Substitutions in an antibody Fv against BolA

The surface this antibody Fv covers on the bacterial DNA-binding transcriptional regulator BolA takes in the C-terminal strand, the helix beside it and a neighboring histidine-rich segment. Heavy CDR-H3 pairs with the strand and lays side chains against the helix, while light CDR-L2 and the adjoining framework meet the histidine-rich segment. The structures and binding effects described here, however plausible, are computed rather than measured.

Target sequence: MSTTAELPTTAALEAVLREKLAPTELEVIDESAAHAGHSGANAAGYGTHFRVRIASPMFDGNPRVARHRLVYDALQVFIAQGLHAIAIEVL

Starting Fv: VH: EVQLVESGGGLVQPGRSLRLSCTASGFTFSAYTMSWVRQAPGKGLEWVAEIESKADSYHTEYAESVKGRFTISRDDSKSIVYLQMNSLRTEDTALYYCTREEDYFIFGRPKLFSYMLVWGKGTTVTVSS VL: DIQMTQSPSSVSASVGDRVTITCRASQSISDDLNWYQQKPGKAPKLLIYAADELQSGVPSRFSGSGSGTDFTLTISSLQPEDFASYFCQQSVTYPYTFGGGTKVEME

Here is the predicted structure of the unmutated complex.
Amino acid sequence: MSTTAELPTTAALEAVLREKLAPTELEVIDESAAHAGHSGANAAGYGTHFRVRIASPMFDGNPRVARHRLVYDALQVFIAQGLHAIAIEVL
Amino acid sequence: EVQLVESGGGLVQPGRSLRLSCTASGFTFSAYTMSWVRQAPGKGLEWVAEIESKADSYHTEYAESVKGRFTISRDDSKSIVYLQMNSLRTEDTALYYCTREEDYFIFGRPKLFSYMLVWGKGTTVTVSS
Amino acid sequence: DIQMTQSPSSVSASVGDRVTITCRASQSISDDLNWYQQKPGKAPKLLIYAADELQSGVPSRFSGSGSGTDFTLTISSLQPEDFASYFCQQSVTYPYTFGGGTKVEME
């Protein structure tokens, strides 16, 4: 059992999003390789730039910025591990 | 593959109407804000209109130059965005692009950043007497 | 409306040159500034958003800087495929106005 933090993975992001937002649809895509050499990139080429495609009942009644904020806040735990940016699709 | 394909352009006389269509494919259309941007021959880019997703009640915004004459709409079941252009003027002559907005967060800069990521090839509207 | 003023309107340059394009907003737009590249007969392509963040797949020779009203796009070593027109755009308030463009041409 690993207790050591590693670079963020799609599986790790998915687990946190499922726990915090109870999504009815969820897909996390690591787009980091396409950002090689960019701000926030790393030598490993993963774990920095993601796309999150998500539907959640927690979004009901919330405007766009607030829905995106819920996703952003859920993923704050990954900042120390090098998460730089996310694109969000609210399904 | 993400695609936007515009159609409906043509040559029309001033005062007439045209309806542009933009057919989207390869993404969840209903999740995105869609826009029209135009470019007059040999000129720069001009934002024209946008329509937000169903989750934002299909809210629309228009450039002042087209307000009252143009109407943006969408049909999520067909993945089409429309631009109804009434009372056309010669200064409306342009290549009209359909665009999809992207929403992006950067950790450490806690606000939403938006930009036009996906563009169609455009459809030409010529308004000439 | 927020007016976006680009300069220069055109620049002649050679492969390998450092090219700098500026964009000024008529009022503060914080860091809500995007840069697009457009080649003749093609749709615009996003290069930079949030003033300094490179879009996926954009070469690192492109960089952006600035905040508030004054912004710069820099190409550190011009390549043959970089001859194009460049447009800034503010995305803070409607209408989302573009700058007038800068044409980068082969000397």

Numbering is sequential along each chain. Binder residues are marked heavy or light, and all others belong to BolA. Each mutant is made from, and compared with, the best design so far, the baseline.

1. Heavy Thr33Tyr replaces a CDR-H1 threonine that hydrogen-bonds to Arg64, at the start of the helix. The model suggests that affinity stays about where it was, and the baseline stands. The tyrosine rests against Arg64, while heavy Asp56 stops packing there, probably a roughly even exchange.

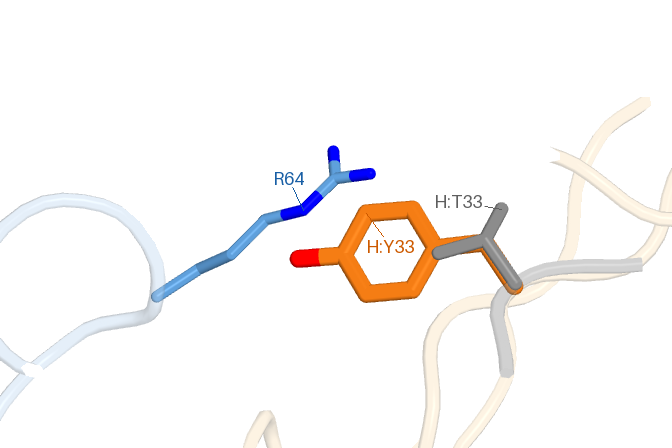
Heavy Thr33Tyr beside Arg64, with the old side chain in gray, the new one in orange and target residues in blue. In every panel, a dashed line is a polar contact in that particular model; a bond that most other predictions lack is treated as absent in the text.

2. Heavy Asp103Thr and heavy Phe105Ile alter two CDR-H3 residues whose backbones pair with the strand. The aspartate also salt-bridges Arg64 and hydrogen-bonds to His68, and the phenylalanine lies against His68, Tyr72 and Ile88. The mutant shows essentially unchanged predicted binding and is not kept. The threonine retains the His68 bond but loses the salt bridge, heavy Asp56 and heavy Glu101 pair with Arg64 instead, and the isoleucine adds packing against Ile86. The substitutions could each be neutral, or they could cancel.

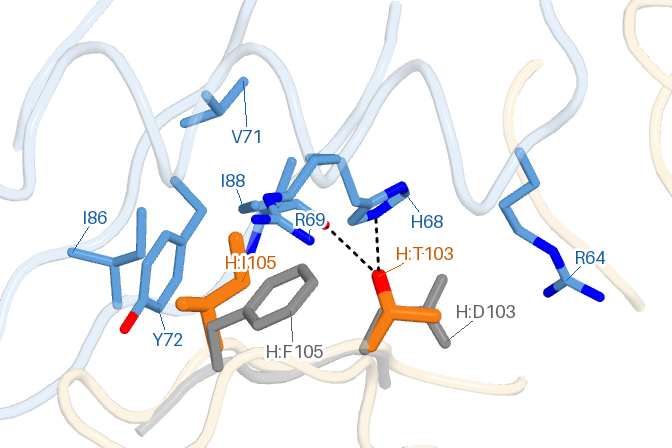
Heavy Phe105Ile and heavy Asp103Thr, with Arg64, His68, Tyr72, Ile86 and Ile88.

3. Heavy Tyr104Phe removes the hydroxyl from a ring lying over Ala85, Ile86 and Ala87, and light Glu53Arg reverses the charge of a residue hydrogen-bonded to His84. Following these substitutions, the Fv is expected to bind more weakly. The complex cannot be placed reliably, so there are no contacts to explain the loss or assign it to either change.

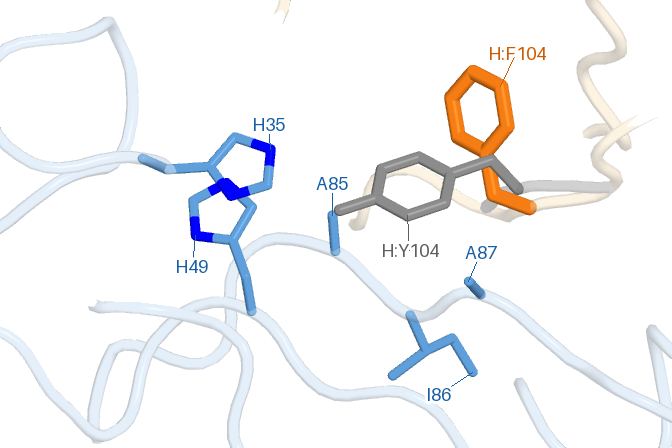
Heavy Tyr104Phe, with His35, His49, Ala85, Ile86 and Ala87.

4. Heavy Ala31Met enlarges a CDR-H1 residue touching the terminal Leu91, and heavy Glu101Gln neutralizes a CDR-H3 acid that only grazes Arg64. Modelled against BolA, the pair gives a loss in affinity. The methionine meets Val90 instead, and the glutamine stays peripheral. Heavy Tyr32 loses its hydrogen bond to Glu89 and heavy Asp56 its salt bridge to Arg67, which suggests that this edge of the interface shifts.

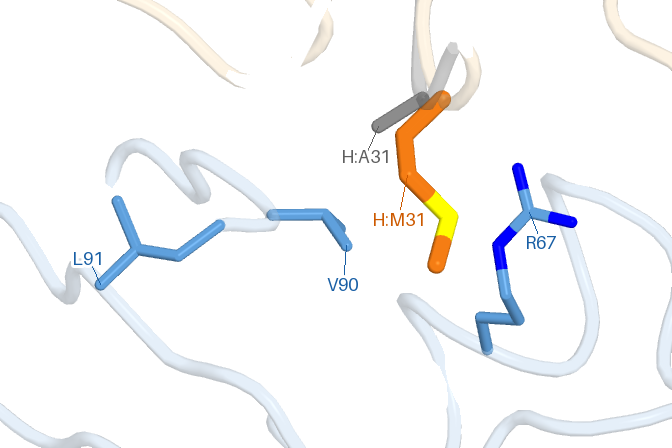
Heavy Ala31Met near Arg67, Val90 and Leu91, with the old binder laid onto the new pose.

5. Light Leu54Arg puts a charge on a CDR-L2 residue that leans on His38 and hydrogen-bonds to it through the backbone. The model says this weakens the interface. The arginine keeps both contacts and adds a hydrogen bond to the Gly37 backbone, but light Ser56 comes away from His35. The new bond may not repay the lost packing and the cost of partly desolvating a charge.

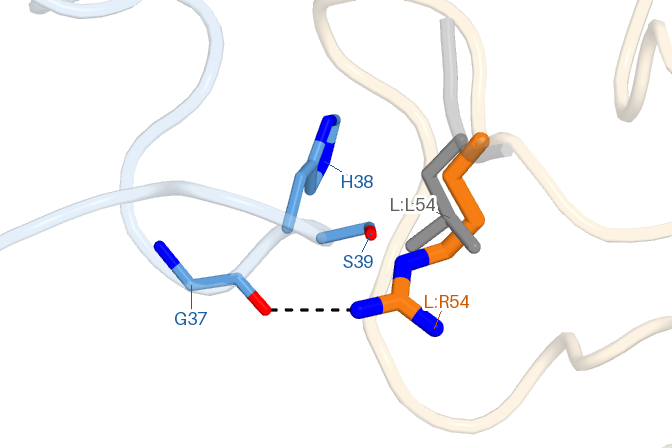
Light Leu54Arg beside Gly37, His38 and Ser39.

6. Heavy Phe107Leu shrinks a CDR-H3 side chain lodged between Tyr72, Leu75, Gln76 and Ile79 of the helix and the stretch from Leu83 to Ile86. The model suggests that affinity ends up lower than before. The leucine no longer reaches Leu75, Gln76, Ala85 or Ile86, and Tyr72 loses its hydrogen bond to heavy Gly108 and its packing with heavy Pro110. Leucine is hydrophobic, but apparently too short to fill this pocket and keep the loop seated.

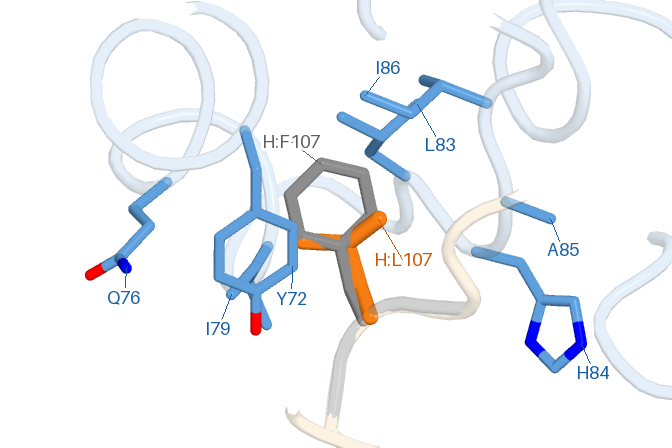
Heavy Phe107Leu among Tyr72, Gln76, Ile79 and Leu83 through Ile86.

7. Heavy Phe105Trp enlarges the ring against His68, Tyr72 and Ile88, while heavy Phe107His puts a smaller, polar ring in the pocket by Leu75 and Ile79. This mutant shows reduced binding in the prediction. The tryptophan adds Arg69, but the histidine packs against only Ile79 and His84, and the hydrogen bonds from heavy Asp103 to His68 and heavy Gly108 to Tyr72 disappear. A poorly filled pocket is a likely cause, though the tryptophan's bulk may contribute.

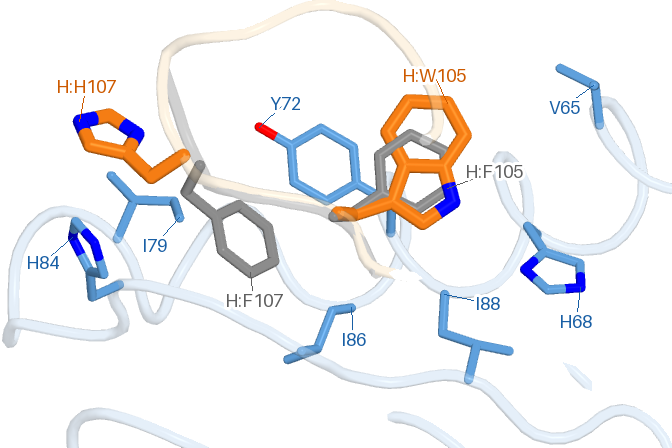
Heavy Phe107His and heavy Phe105Trp, with His68, Tyr72, Ile79, His84 and Ile88.

8. Heavy Phe105Ile, now alone, replaces the ring that touches His68, Tyr72 and Ile88. Following this substitution, the Fv is predicted to bind far more strongly, and it becomes the baseline. The isoleucine keeps those partners and adds packing with Val71 and Ile86, although heavy Pro110 loses a backbone hydrogen bond to Arg69. A β-branched side chain suits strand pairing and seems to fit better between helix and strand. By comparison, heavy Asp103Thr appears to cancel this benefit in mutant 2, where the Val71 contact is absent.

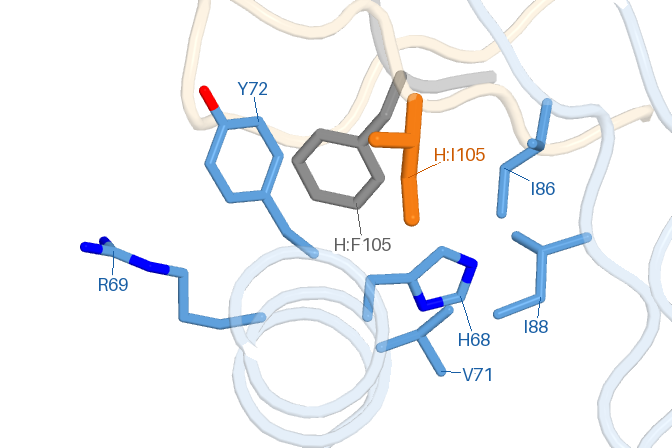
Heavy Phe105Ile among His68, Arg69, Val71, Tyr72, Ile86 and Ile88.

9. Heavy Thr33Tyr returns with heavy Tyr104Val, replacing the threonine bonded to Arg64 and the ring covering Ala85 through Ala87. Set against BolA, the mutant gives a computed gain in affinity, and both substitutions join the baseline. The new tyrosine lies against Arg64, which loses a salt bridge to heavy Glu52, and the valine touches only Ala87. These contacts do not explain the gain, though valine's preference for strand geometry might. Heavy Thr33Tyr is neutral in mutant 1, which points toward the valine, but the valine is not tested alone.

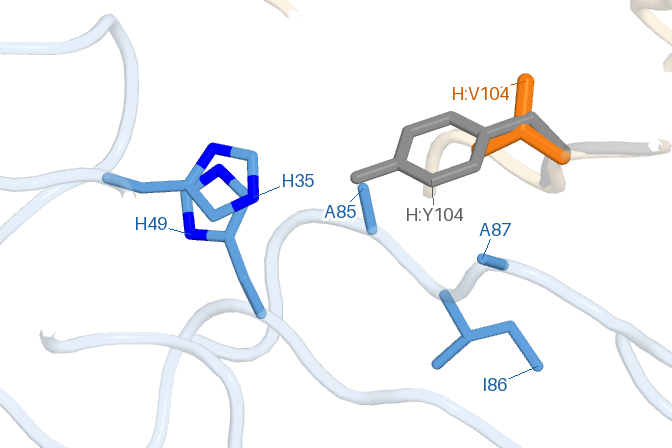
Heavy Tyr104Val, with His35, His49, Ala85, Ile86 and Ala87.

10. Heavy Pro110Gly removes a CDR-H3 ring that rests on Tyr72. According to the model, the interface weakens. The glycine hardly reaches Tyr72, heavy Gly108 loses its hydrogen bond there, and heavy Ile105 slips off Val71. Proline probably both supplies a packing surface and holds the loop in shape.

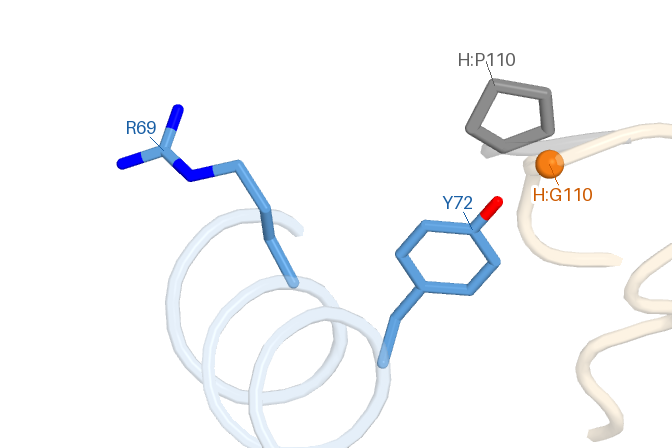
Heavy Pro110Gly beside Arg69 and Tyr72.

11. Light Leu54Lys and light Ser56Asn change CDR-L2 residues that touch His38 and His35, respectively. The model puts affinity lower than the baseline's. The lysine stays on His38 and makes a backbone hydrogen bond to it, and the asparagine moves to Ala34. In the framework, light Gly57 loses its backbone bond to Ala34 and light Ser60 leaves Gly37. Together with mutant 5, this hints that a long cation fits poorly at light 54, although the asparagine may share the blame.

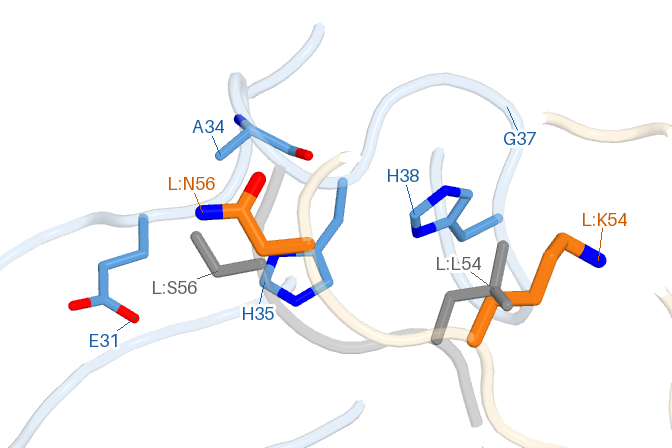
Light Leu54Lys and light Ser56Asn, with Ala34, His35, Gly37 and His38.

12. Heavy Val104Leu lengthens the side chain on Ala87, and heavy Leu112Val shortens a CDR-H3 residue against Arg64 and His68. The mutant shows poorer predicted binding. The new residues add Ile86 and Val65, respectively, but heavy Glu101 loses its salt bridge to Arg64, heavy Asp103 its hydrogen bond to His68, and heavy Ala31 its contact with Leu91. Those losses plausibly outweigh the added packing, though neither substitution can be singled out.

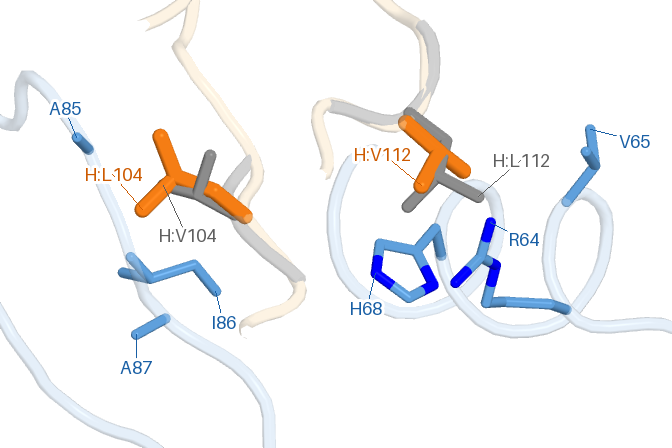
Heavy Leu112Val and heavy Val104Leu, with Arg64, Val65, His68, Ile86 and Ala87.

13. Heavy Ile105Phe restores the original ring where isoleucine contacts His68, Val71, Tyr72, Ile86 and Ile88. Following the reversion, the Fv is expected to bind far more weakly. The phenylalanine picks up Arg69 but gives up packing with Val71 and Ile86. This mirrors mutant 8 and supports the idea that reaching these hydrophobic residues matters more than sheer size.

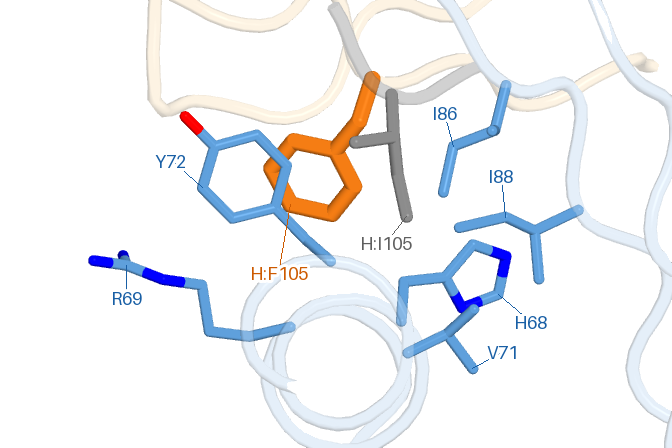
Heavy Ile105Phe among His68, Arg69, Val71, Tyr72, Ile86 and Ile88.

14. Heavy Pro110Asp exchanges the proline on Tyr72 for an acid. The computed result against BolA is a loss in affinity. The aspartate finds no lasting partner, even with Arg69 nearby. Heavy Glu101 loses its Arg64 salt bridge, heavy Phe107 leaves Gln76, and light Ser60 leaves Gly37. As with glycine, the effects spread, consistent with proline bracing the loop.

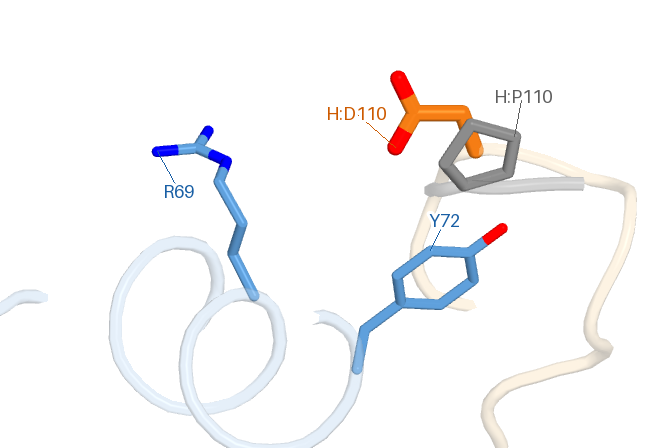
Heavy Pro110Asp beside Arg69 and Tyr72.

15. Heavy Tyr32Phe removes the hydroxyl from a CDR-H1 residue hydrogen-bonded to Glu89, and heavy Phe107Met puts a flexible chain in the pocket between the helix and Leu83 through Ile86. The model says the interface remains about as strong, so the baseline stands. Heavy Phe32 still lies against Glu89, without the bond. The methionine gives up Leu75, Ala85 and Ile86 but, unlike leucine, keeps Gln76 and spares the neighboring contacts with Tyr72. Its greater reach may be why it is tolerated, at least in this pairing.

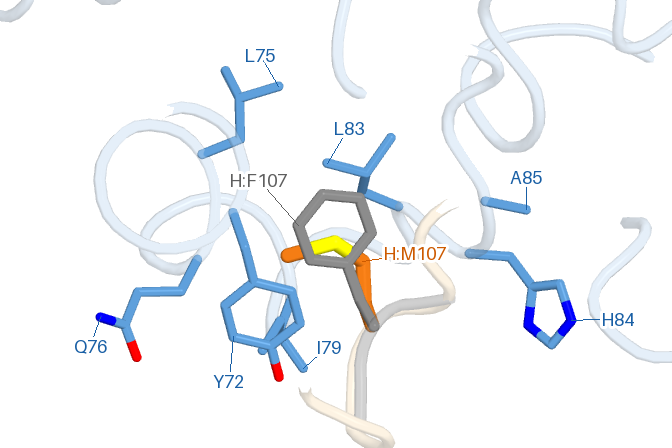
Heavy Phe107Met among Tyr72, Leu75, Gln76, Ile79 and Leu83 through Ala85.

The best design overall is mutant 9, which carries heavy Thr33Tyr, heavy Tyr104Val and heavy Phe105Ile. Its interface is modelled with confidence, and it is predicted to bind far better than the starting Fv.

Final Fv: VH: EVQLVESGGGLVQPGRSLRLSCTASGFTFSAYYMSWVRQAPGKGLEWVAEIESKADSYHTEYAESVKGRFTISRDDSKSIVYLQMNSLRTEDTALYYCTREEDVIIFGRPKLFSYMLVWGKGTTVTVSS VL: DIQMTQSPSSVSASVGDRVTITCRASQSISDDLNWYQQKPGKAPKLLIYAADELQSGVPSRFSGSGSGTDFTLTISSLQPEDFASYFCQQSVTYPYTFGGGTKVEME

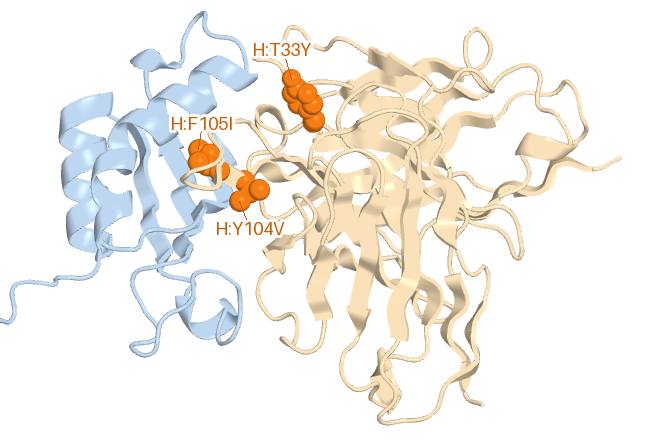
The whole final complex, with BolA in pale blue, the Fv in pale orange and the side chains that differ from the start as orange spheres.

What the predictions favor against BolA is a CDR-H3 that pairs its backbone with His84, Ile86 and Ile88 while filling the groove between strand and helix. The clearest preference is for isoleucine over phenylalanine at heavy 105. Heavy 107 suits a hydrophobic side chain with reach, phenylalanine or perhaps methionine, and heavy 110 suits proline against Tyr72. Aspartate is preferred to threonine at heavy 103, facing Arg64 and His68, and valine at heavy 104 with tyrosine at heavy 33 is favored as a pair.

The predictions argue against short or, less certainly, polar side chains at heavy 107, against loosening the loop at heavy 110, and against replacing light Leu54 with a cation. They also disfavor extra local contacts that come at the expense of the existing polar bonds to Arg64, Arg67 and His68.